# Mutating a helical minibinder against a HEAT repeat protein

The target is a HEAT repeat domain-containing protein from Oscillatoriales, or possibly one domain of it: MDKVDYYRETNIKDQGTYIENQYNAAEQKTLAEAANEIQQLLEQLSQTYPTDTITGQMTVATEVIKEVENNLPLADRILSALRAGGTNALKQTLNHPAATFVLSALEDWQKSKEQK

The starting design is a minibinder of 70 residues: LSLTLAKIMLRINRKALKKIDEAIKSAKDKDAKAALKSERKDMKDFEKDLKVKEKEAEKEEKAKAKAAHH

Computed backbone of the complex, before any changes:
């Protein structure tokens, strides 16, 4: 009766591969969700503030970080994304003049949370 | 604005001011230099606002610590 041995070995192999793929997929989804939400915030704020000046870029970055601090689900996604790929991974997805200020602030914010 | 965020934004603002000052020193064009000086003024006003928010956040944290002792 080889059905049990075949089924068990196939399931272990498939579940092992599935768990690894789900973990990597969860990290990719977390990065994509965090980057998309930051990009959407940047685009919305660009309708209110000029972003061709350093002051405008700083204003936009401040408002993004304020939103992150006040939105626990967003904050958790950003912290997870920073652990998974760092600011470099988010930088590759973001397309905005204020992105450098935002990423610098997020890096400092992450360090403040992890230092206690 | 939390104390942590105020401190972060102050640090970034001061770095940007330092770079603006360096750009003013090396600017060759009079109109570019004037635009940089205008940006510097706005960034100093932004720093002033951030310092006010930092002081407010410090007061709130000290008041919470004192109330917890109560």

The site is mostly helical and spans two stretches of the target, T53 to E69 and F101 to S112. It offers nonpolar side chains such as I54, M58, I65 and F101, alongside the charged K66, E69 and D108. The binder meets it with two helices and its N-terminal loop.

All structures and effects described here come from computer prediction, not experiment. Each candidate is built from the best design so far, called the reference, and compared with it. Mutations always refer to the binder.

## The two helices and the N-terminal loop

The first candidate is M9→Y/E39→K. In helix 1, M9 rests against target M58, A61 and T62, while E39 in helix 2 hydrogen-bonds to T55 and the backbone of I54. With these mutations, the binder is predicted to bind far less avidly, and the starting design remains the reference. No reliable pose emerges. Tyrosine may be too bulky, and lysine cannot accept hydrogen bonds as glutamate does, but the two effects cannot be separated.

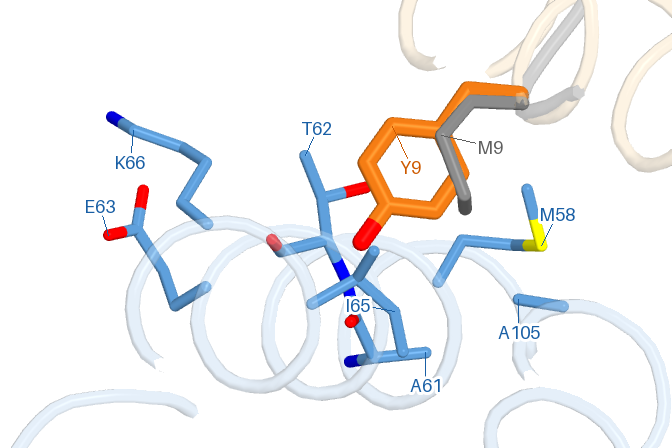
M9→Y overlaid on the earlier pose near target M58, A61 and T62, with the old side chain gray, the new one orange and target residues blue. These views use one predicted model apiece and draw its polar contacts as dashes; a bond that most other predictions lack is treated as absent in the text.

S2→N/E39→Y alters the same glutamate together with S2, which hydrogen-bonds to target E69. This variant's predicted affinity sinks below that of the reference, which is kept. Again the placement is uncertain. Both unsettled candidates lack E39, which suggests, without proving, that its carboxylate helps locate helix 2.

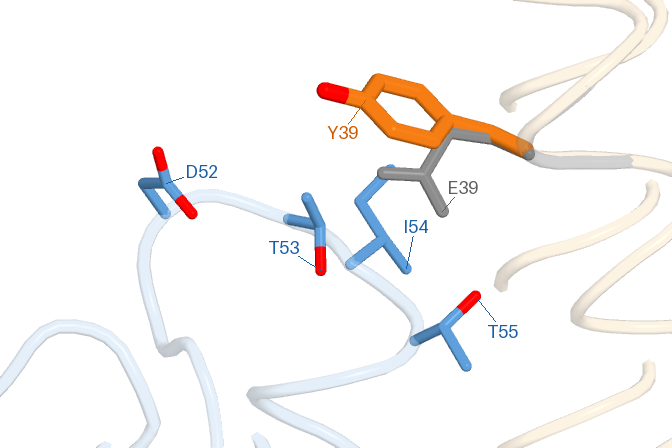
E39→Y overlaid on the earlier pose beside target T53, I54 and T55.

I12→L/A67→L changes a residue lying against target M58, F101, S104 and A105, and another with no lasting target contact. Modelled in complex, the variant is seemingly a stronger binder, and it becomes the reference. The pose shifts, and L12 touches M58, A61, F101 and A105. Binder A16 gains M58 and K19 reaches I54 and F101, while L1 and S2 let go of K66 and E69. Leucine branches farther from the backbone than isoleucine and favors helices, so it may sit more comfortably here. L67 stays off the target, though an indirect contribution is possible.

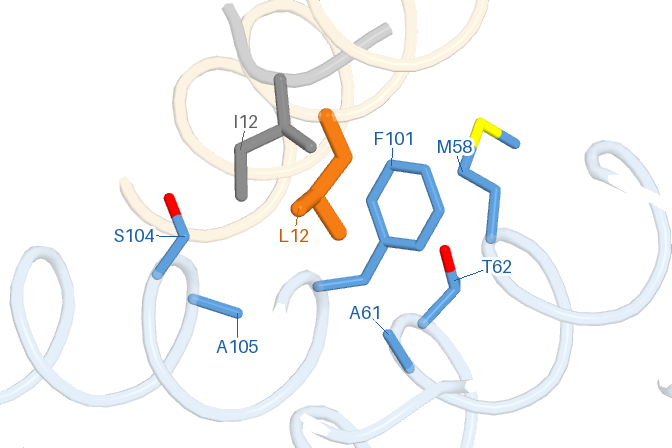
I12→L among target M58, A61, F101, S104 and A105.

## Around target M58, T62 and D108

In N13→Q/F46→H, both original residues face target M58: N13 grazes it and F46 packs against it. Our model suggests that the pair hardly affects recognition, so the reference stands. The longer Q13 reaches M58, but H46 makes no steady contact and L12 loses its own with M58. Gains and losses may roughly cancel.

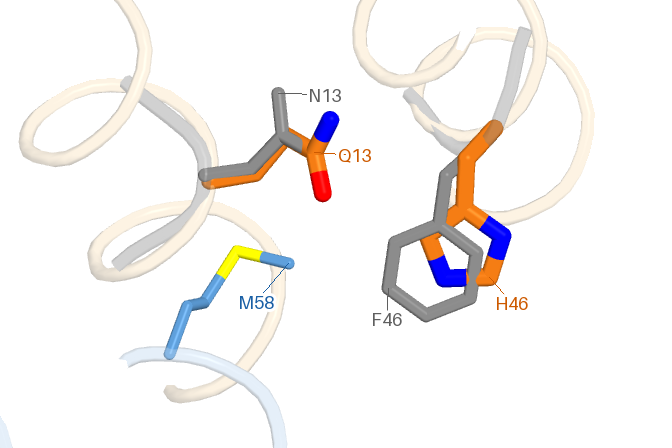
N13→Q/F46→H beside target M58.

M9→K/F46→W replaces the methionine now resting on target T62 and the phenylalanine on M58. Predicted affinity holds, and the reference is unchanged. K9 and W46 keep those same partners. Lysine's hydrocarbon stem can presumably stand in for methionine, while the larger aromatic ring finds no additional residue to touch.

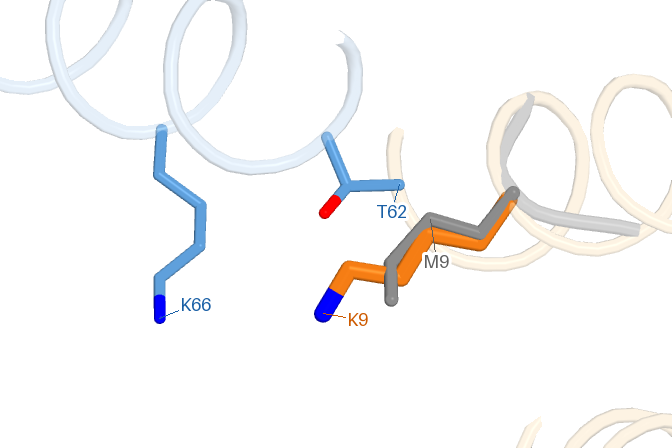
M9→K near target T62 and K66.

M9→L/R11→G changes the T62 contact again, along with the arginine that forms a salt bridge to target D108. The binder is expected to bind much as before, and neither mutation is carried forward. L9 still touches T62, whereas G11 leaves D108 alone. The salt bridge appears dispensable here, perhaps because water competes for both charges.

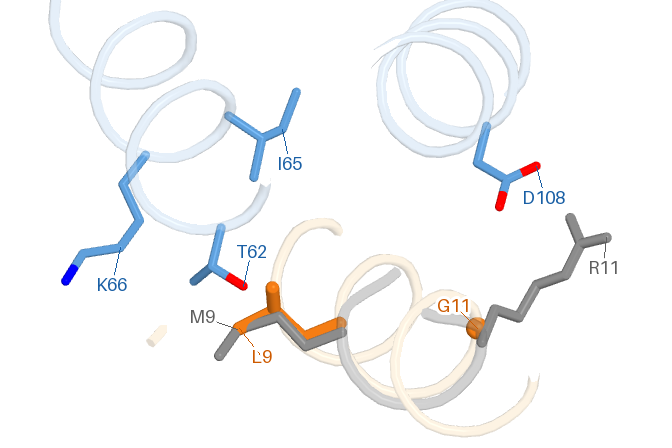
M9→L/R11→G with target T62, I65, K66 and D108.

## Helix 1 against the nonpolar surface

L12→N/A16→D replaces two residues that both touch target M58 and F101, with L12 also meeting A61 and A105. The variant's predicted affinity falls far below that of the reference, and it is set aside. No dependable pose is found. Burying a short amide and a carboxylate against nonpolar groups would cost them their hydration, a plausible explanation.

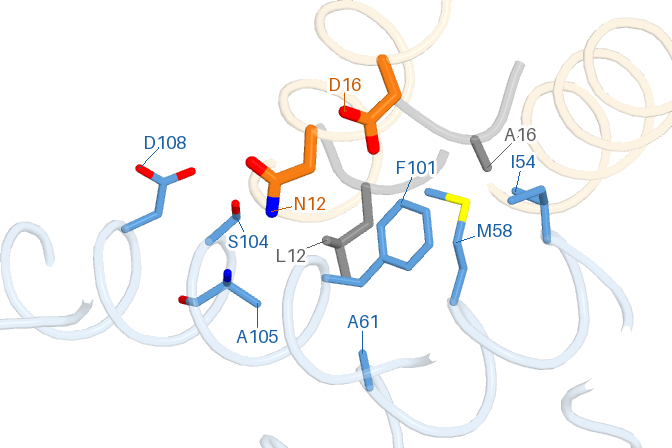
L12→N/A16→D near target M58, A61, F101 and A105.

Next comes I8→D/K19→E. I8 lies against target A105, D108 and W109, and K19 against I54 and F101. In the modelled complex this looks like a much weaker binder, so the reference stays. D8 sits close to the like charge of D108, and E19 has no steady contact. L12 and A16 also lose M58, despite gains nearer the N-terminus. Repulsion and lost hydrophobic packing probably both contribute.

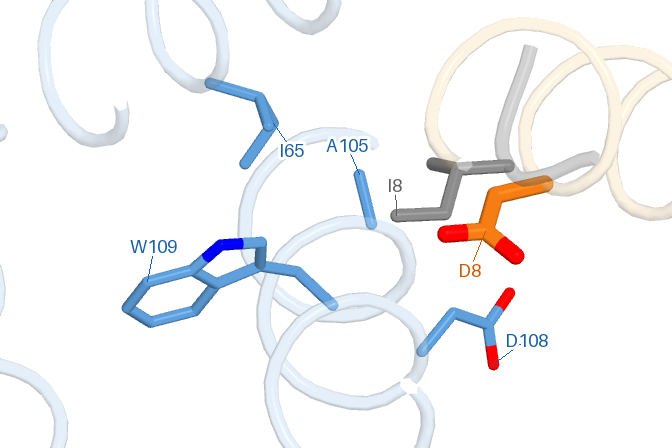
I8→D among target I65, A105, D108 and W109.

L12→I/D29→S restores the original residue at position 12, where leucine touches target M58, A61, F101 and A105, and changes a loop aspartate with no lasting target contact. Our model suggests that this greatly hinders recognition, and the reference is retained. I12 trades A61 for S104, and S29 remains off the target. The result fits a preference for leucine over isoleucine, although the loop mutation could also affect the fold.

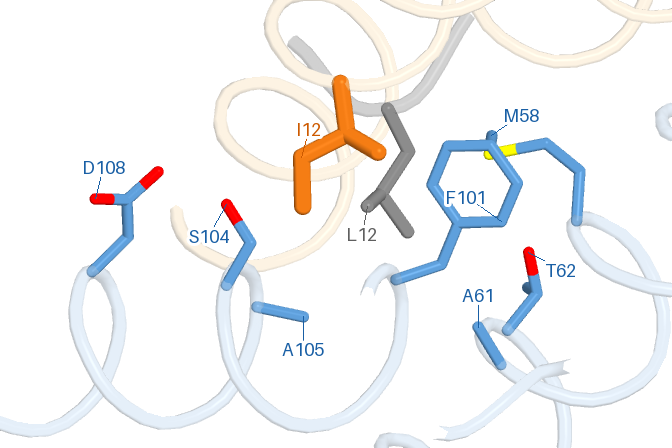
L12→I among target M58, A61, F101, S104 and A105.

## The start of helix 1 and its neighbors

L5→P/M9→G replaces the leucine lying on target I65 and E69 and the methionine on T62. Computed affinity decreases sharply, and the candidate is dropped. Neither new residue holds a contact, though binder L3 now meets D108. Besides removing packing surface, proline and glycine both tend to destabilize helices, so the loss may be partly structural.

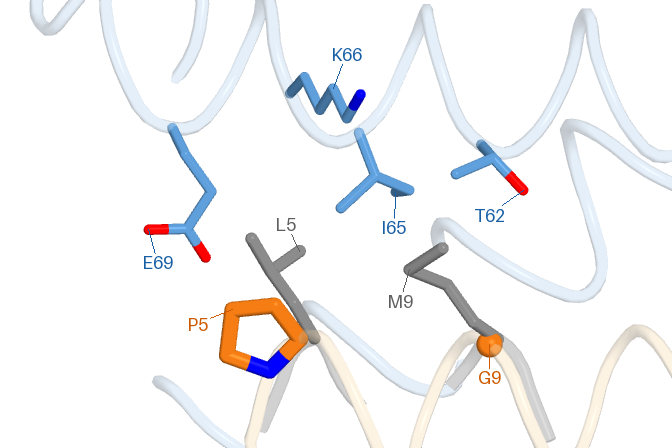
L5→P/M9→G opposite target T62, I65, K66 and E69.

L5→K/K19→I changes that same leucine and the lysine resting on target I54 and F101. The binder is expected to bind far less avidly, so the reference stands. K5 forms a salt bridge with E69 but loses I65, while I19 keeps both of lysine's partners. The likeliest reading is that an exposed ion pair does not repay the lost hydrophobic contact.

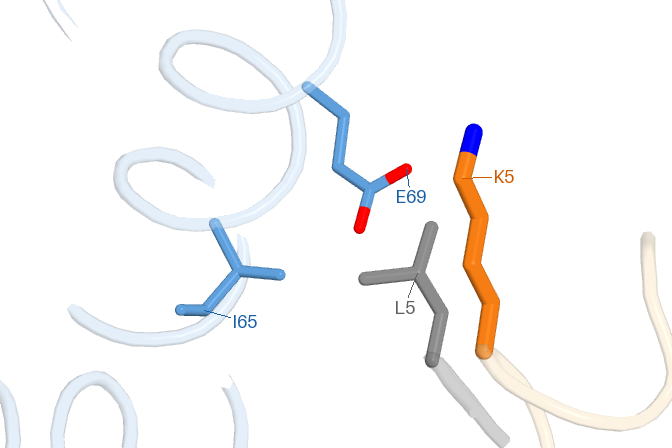
L5→K beside target I65 and E69.

R11→K/L12→Q alters the partner of target D108 and the leucine on M58, A61, F101 and A105. Predicted affinity stays about level, and the reference is kept. K11 preserves the salt bridge. Q12 touches F101 and A105 and hydrogen-bonds to S104 and the F101 backbone. Binder L1, S2 and L5 gain contacts, while A16 and K19 lose some. Position 12 can thus apparently accept a polar group that finds partners, which the shorter asparagine may be unable to reach.

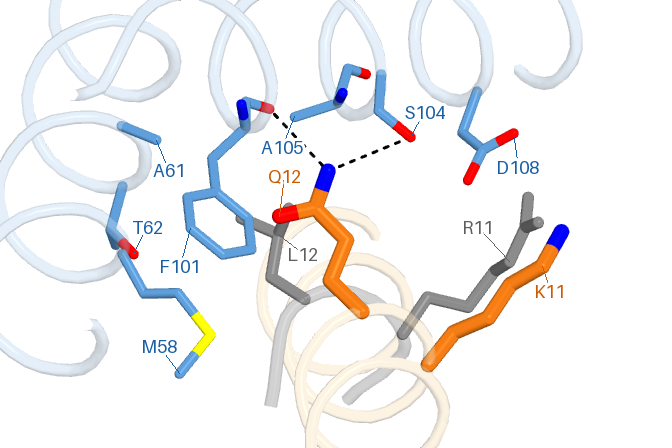
R11→K/L12→Q near target F101, S104, A105 and D108.

## Side chains near target T55, M58 and F101

L5→K/M43→F pairs a change at the leucine on target I65 and E69 with one at the helix 2 methionine on T55 and M58. The variant is seemingly a far weaker binder in the model and is not adopted. Its pose is unresolved. Because L5→K has already accompanied a large loss, this says little about phenylalanine at position 43.

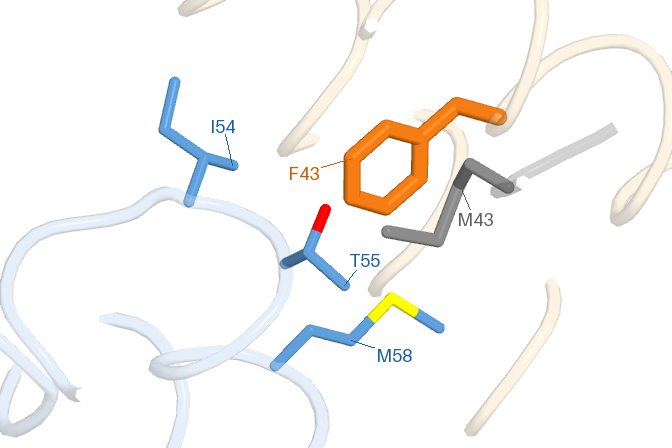
M43→F near target I54, T55 and M58.

M9→Q/L12→F changes the residue on target T62 and the leucine among M58, A61, F101 and A105. Our model suggests that recognition is severely hindered, leaving the reference in place. No trustworthy pose results. Since position 9 has tolerated both lysine and leucine, crowding by the rigid F12 ring is the more likely cause, though it is not isolated.

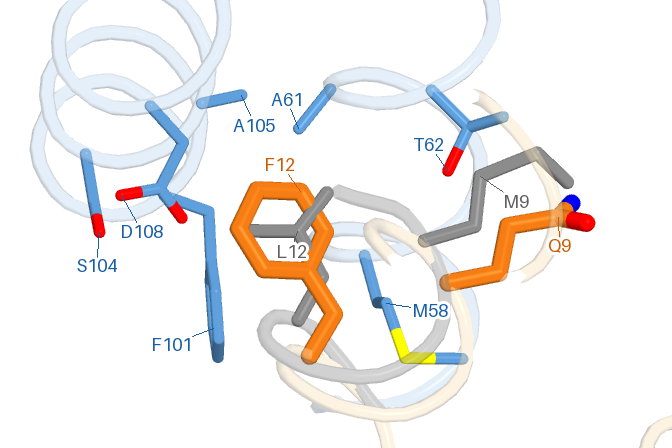
M9→Q/L12→F near target M58, T62, F101 and A105.

## Positions in and around the interface

A32→L/D45→G changes two helix 2 residues, neither in steady contact with the target. Predicted affinity increases, and this candidate becomes the reference. The new residues also stay off the target. Binder L1 regains K66, S2 regains E69 and L5 meets T62, while L12 loses M58, A61 and F101. The mutations may adjust how the binder sits, but the contacts do not reveal how or which is responsible.

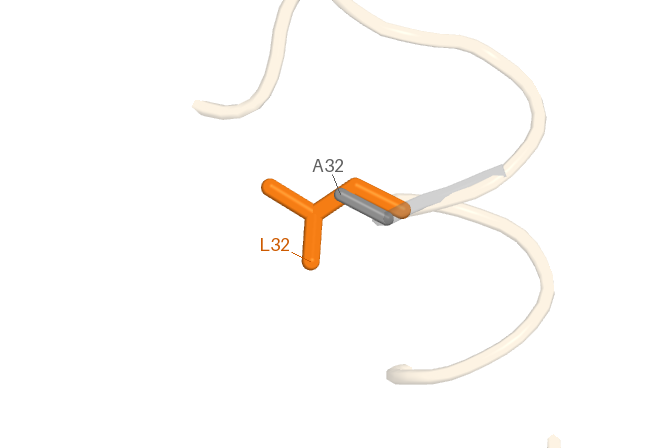
A32→L, with the previous binder overlaid on the new pose and no target residue close enough to draw.

In I20→M/E22→K, the isoleucine only brushes target I54 and the glutamate has no stable contact. The binder is predicted to bind more avidly, and both mutations join the reference. M20 still only brushes I54, and K22 stays off the target. The contacts leave this gain unexplained; helix stability or overall charge might play a part.

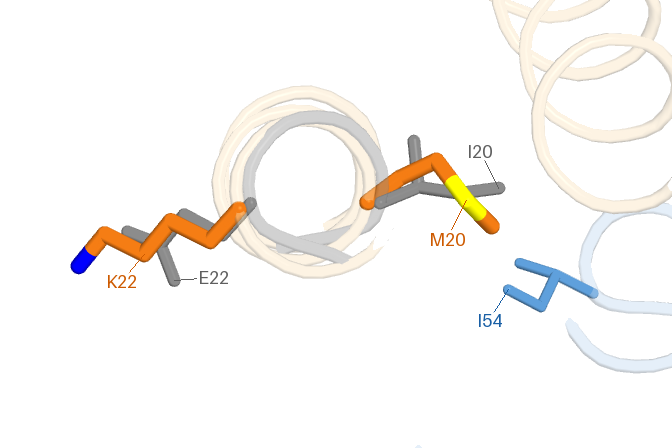
I20→M/E22→K with target I54.

L12→I/A16→P changes the leucine now lying on target S104 and A105 and the alanine on F101. The variant's computed affinity sinks below that of the reference, which is retained. I12 adds M58 and F101, and P16 keeps F101, but binder M43 loses T55. Proline may distort helix 1, and isoleucine again accompanies a loss even though it touches more of the target.

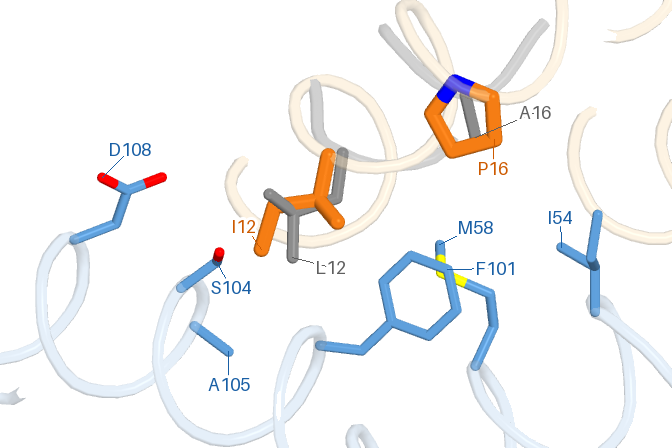
L12→I/A16→P near target M58, F101, S104 and A105.

## What the target wants from a binder

The best design carries I12→L/I20→M/E22→K/A32→L/D45→G/A67→L and is predicted to bind far better than the start, with a confidently modelled interface: LSLTLAKIMLRLNRKALKKMDKAIKSAKDKDLKAALKSERKDMKGFEKDLKVKEKEAEKEEKAKAKLAHH

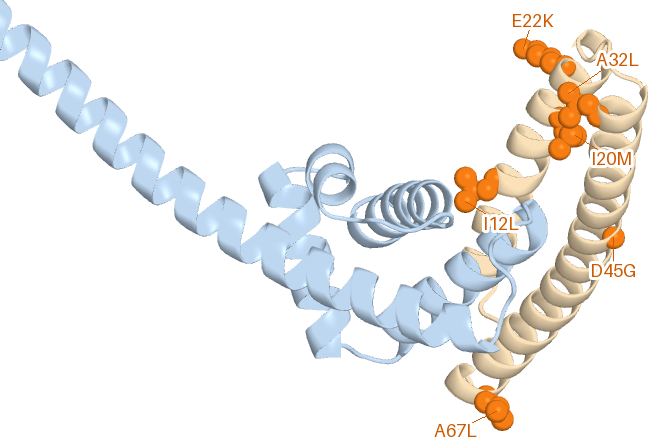
The whole final complex, with the target pale blue, the binder pale orange and side chains that differ from the start as orange spheres.

The predictions favor an unbroken helix 1 presenting a largely nonpolar face. Binder L5 covers target T62, I65 and K66, I8 meets A105, D108 and W109, and the small A16 sits against F101. At position 12, beside S104 and A105, leucine is favored, with glutamine a possible alternative. Position 9, on M58 and T62, accepts methionine, leucine or lysine, and the salt bridge from position 11 appears optional. At the edge, L1 touches K66 and S2 hydrogen-bonds to E69.

On helix 2, the predictions favor keeping E39 for its hydrogen bond to the target's I54 backbone, with M43 and an aromatic residue at position 46 covering I54, T55 and M58.

They disfavor acidic residues facing D108 or F101, lysine in place of L5, proline or glycine at the packing positions of helix 1, and isoleucine, asparagine or phenylalanine at position 12. Because every mutation was tested in a pair, these preferences are inferences. Positions outside the interface also deserve attention, since some predicted gains come from residues that scarcely touch the target.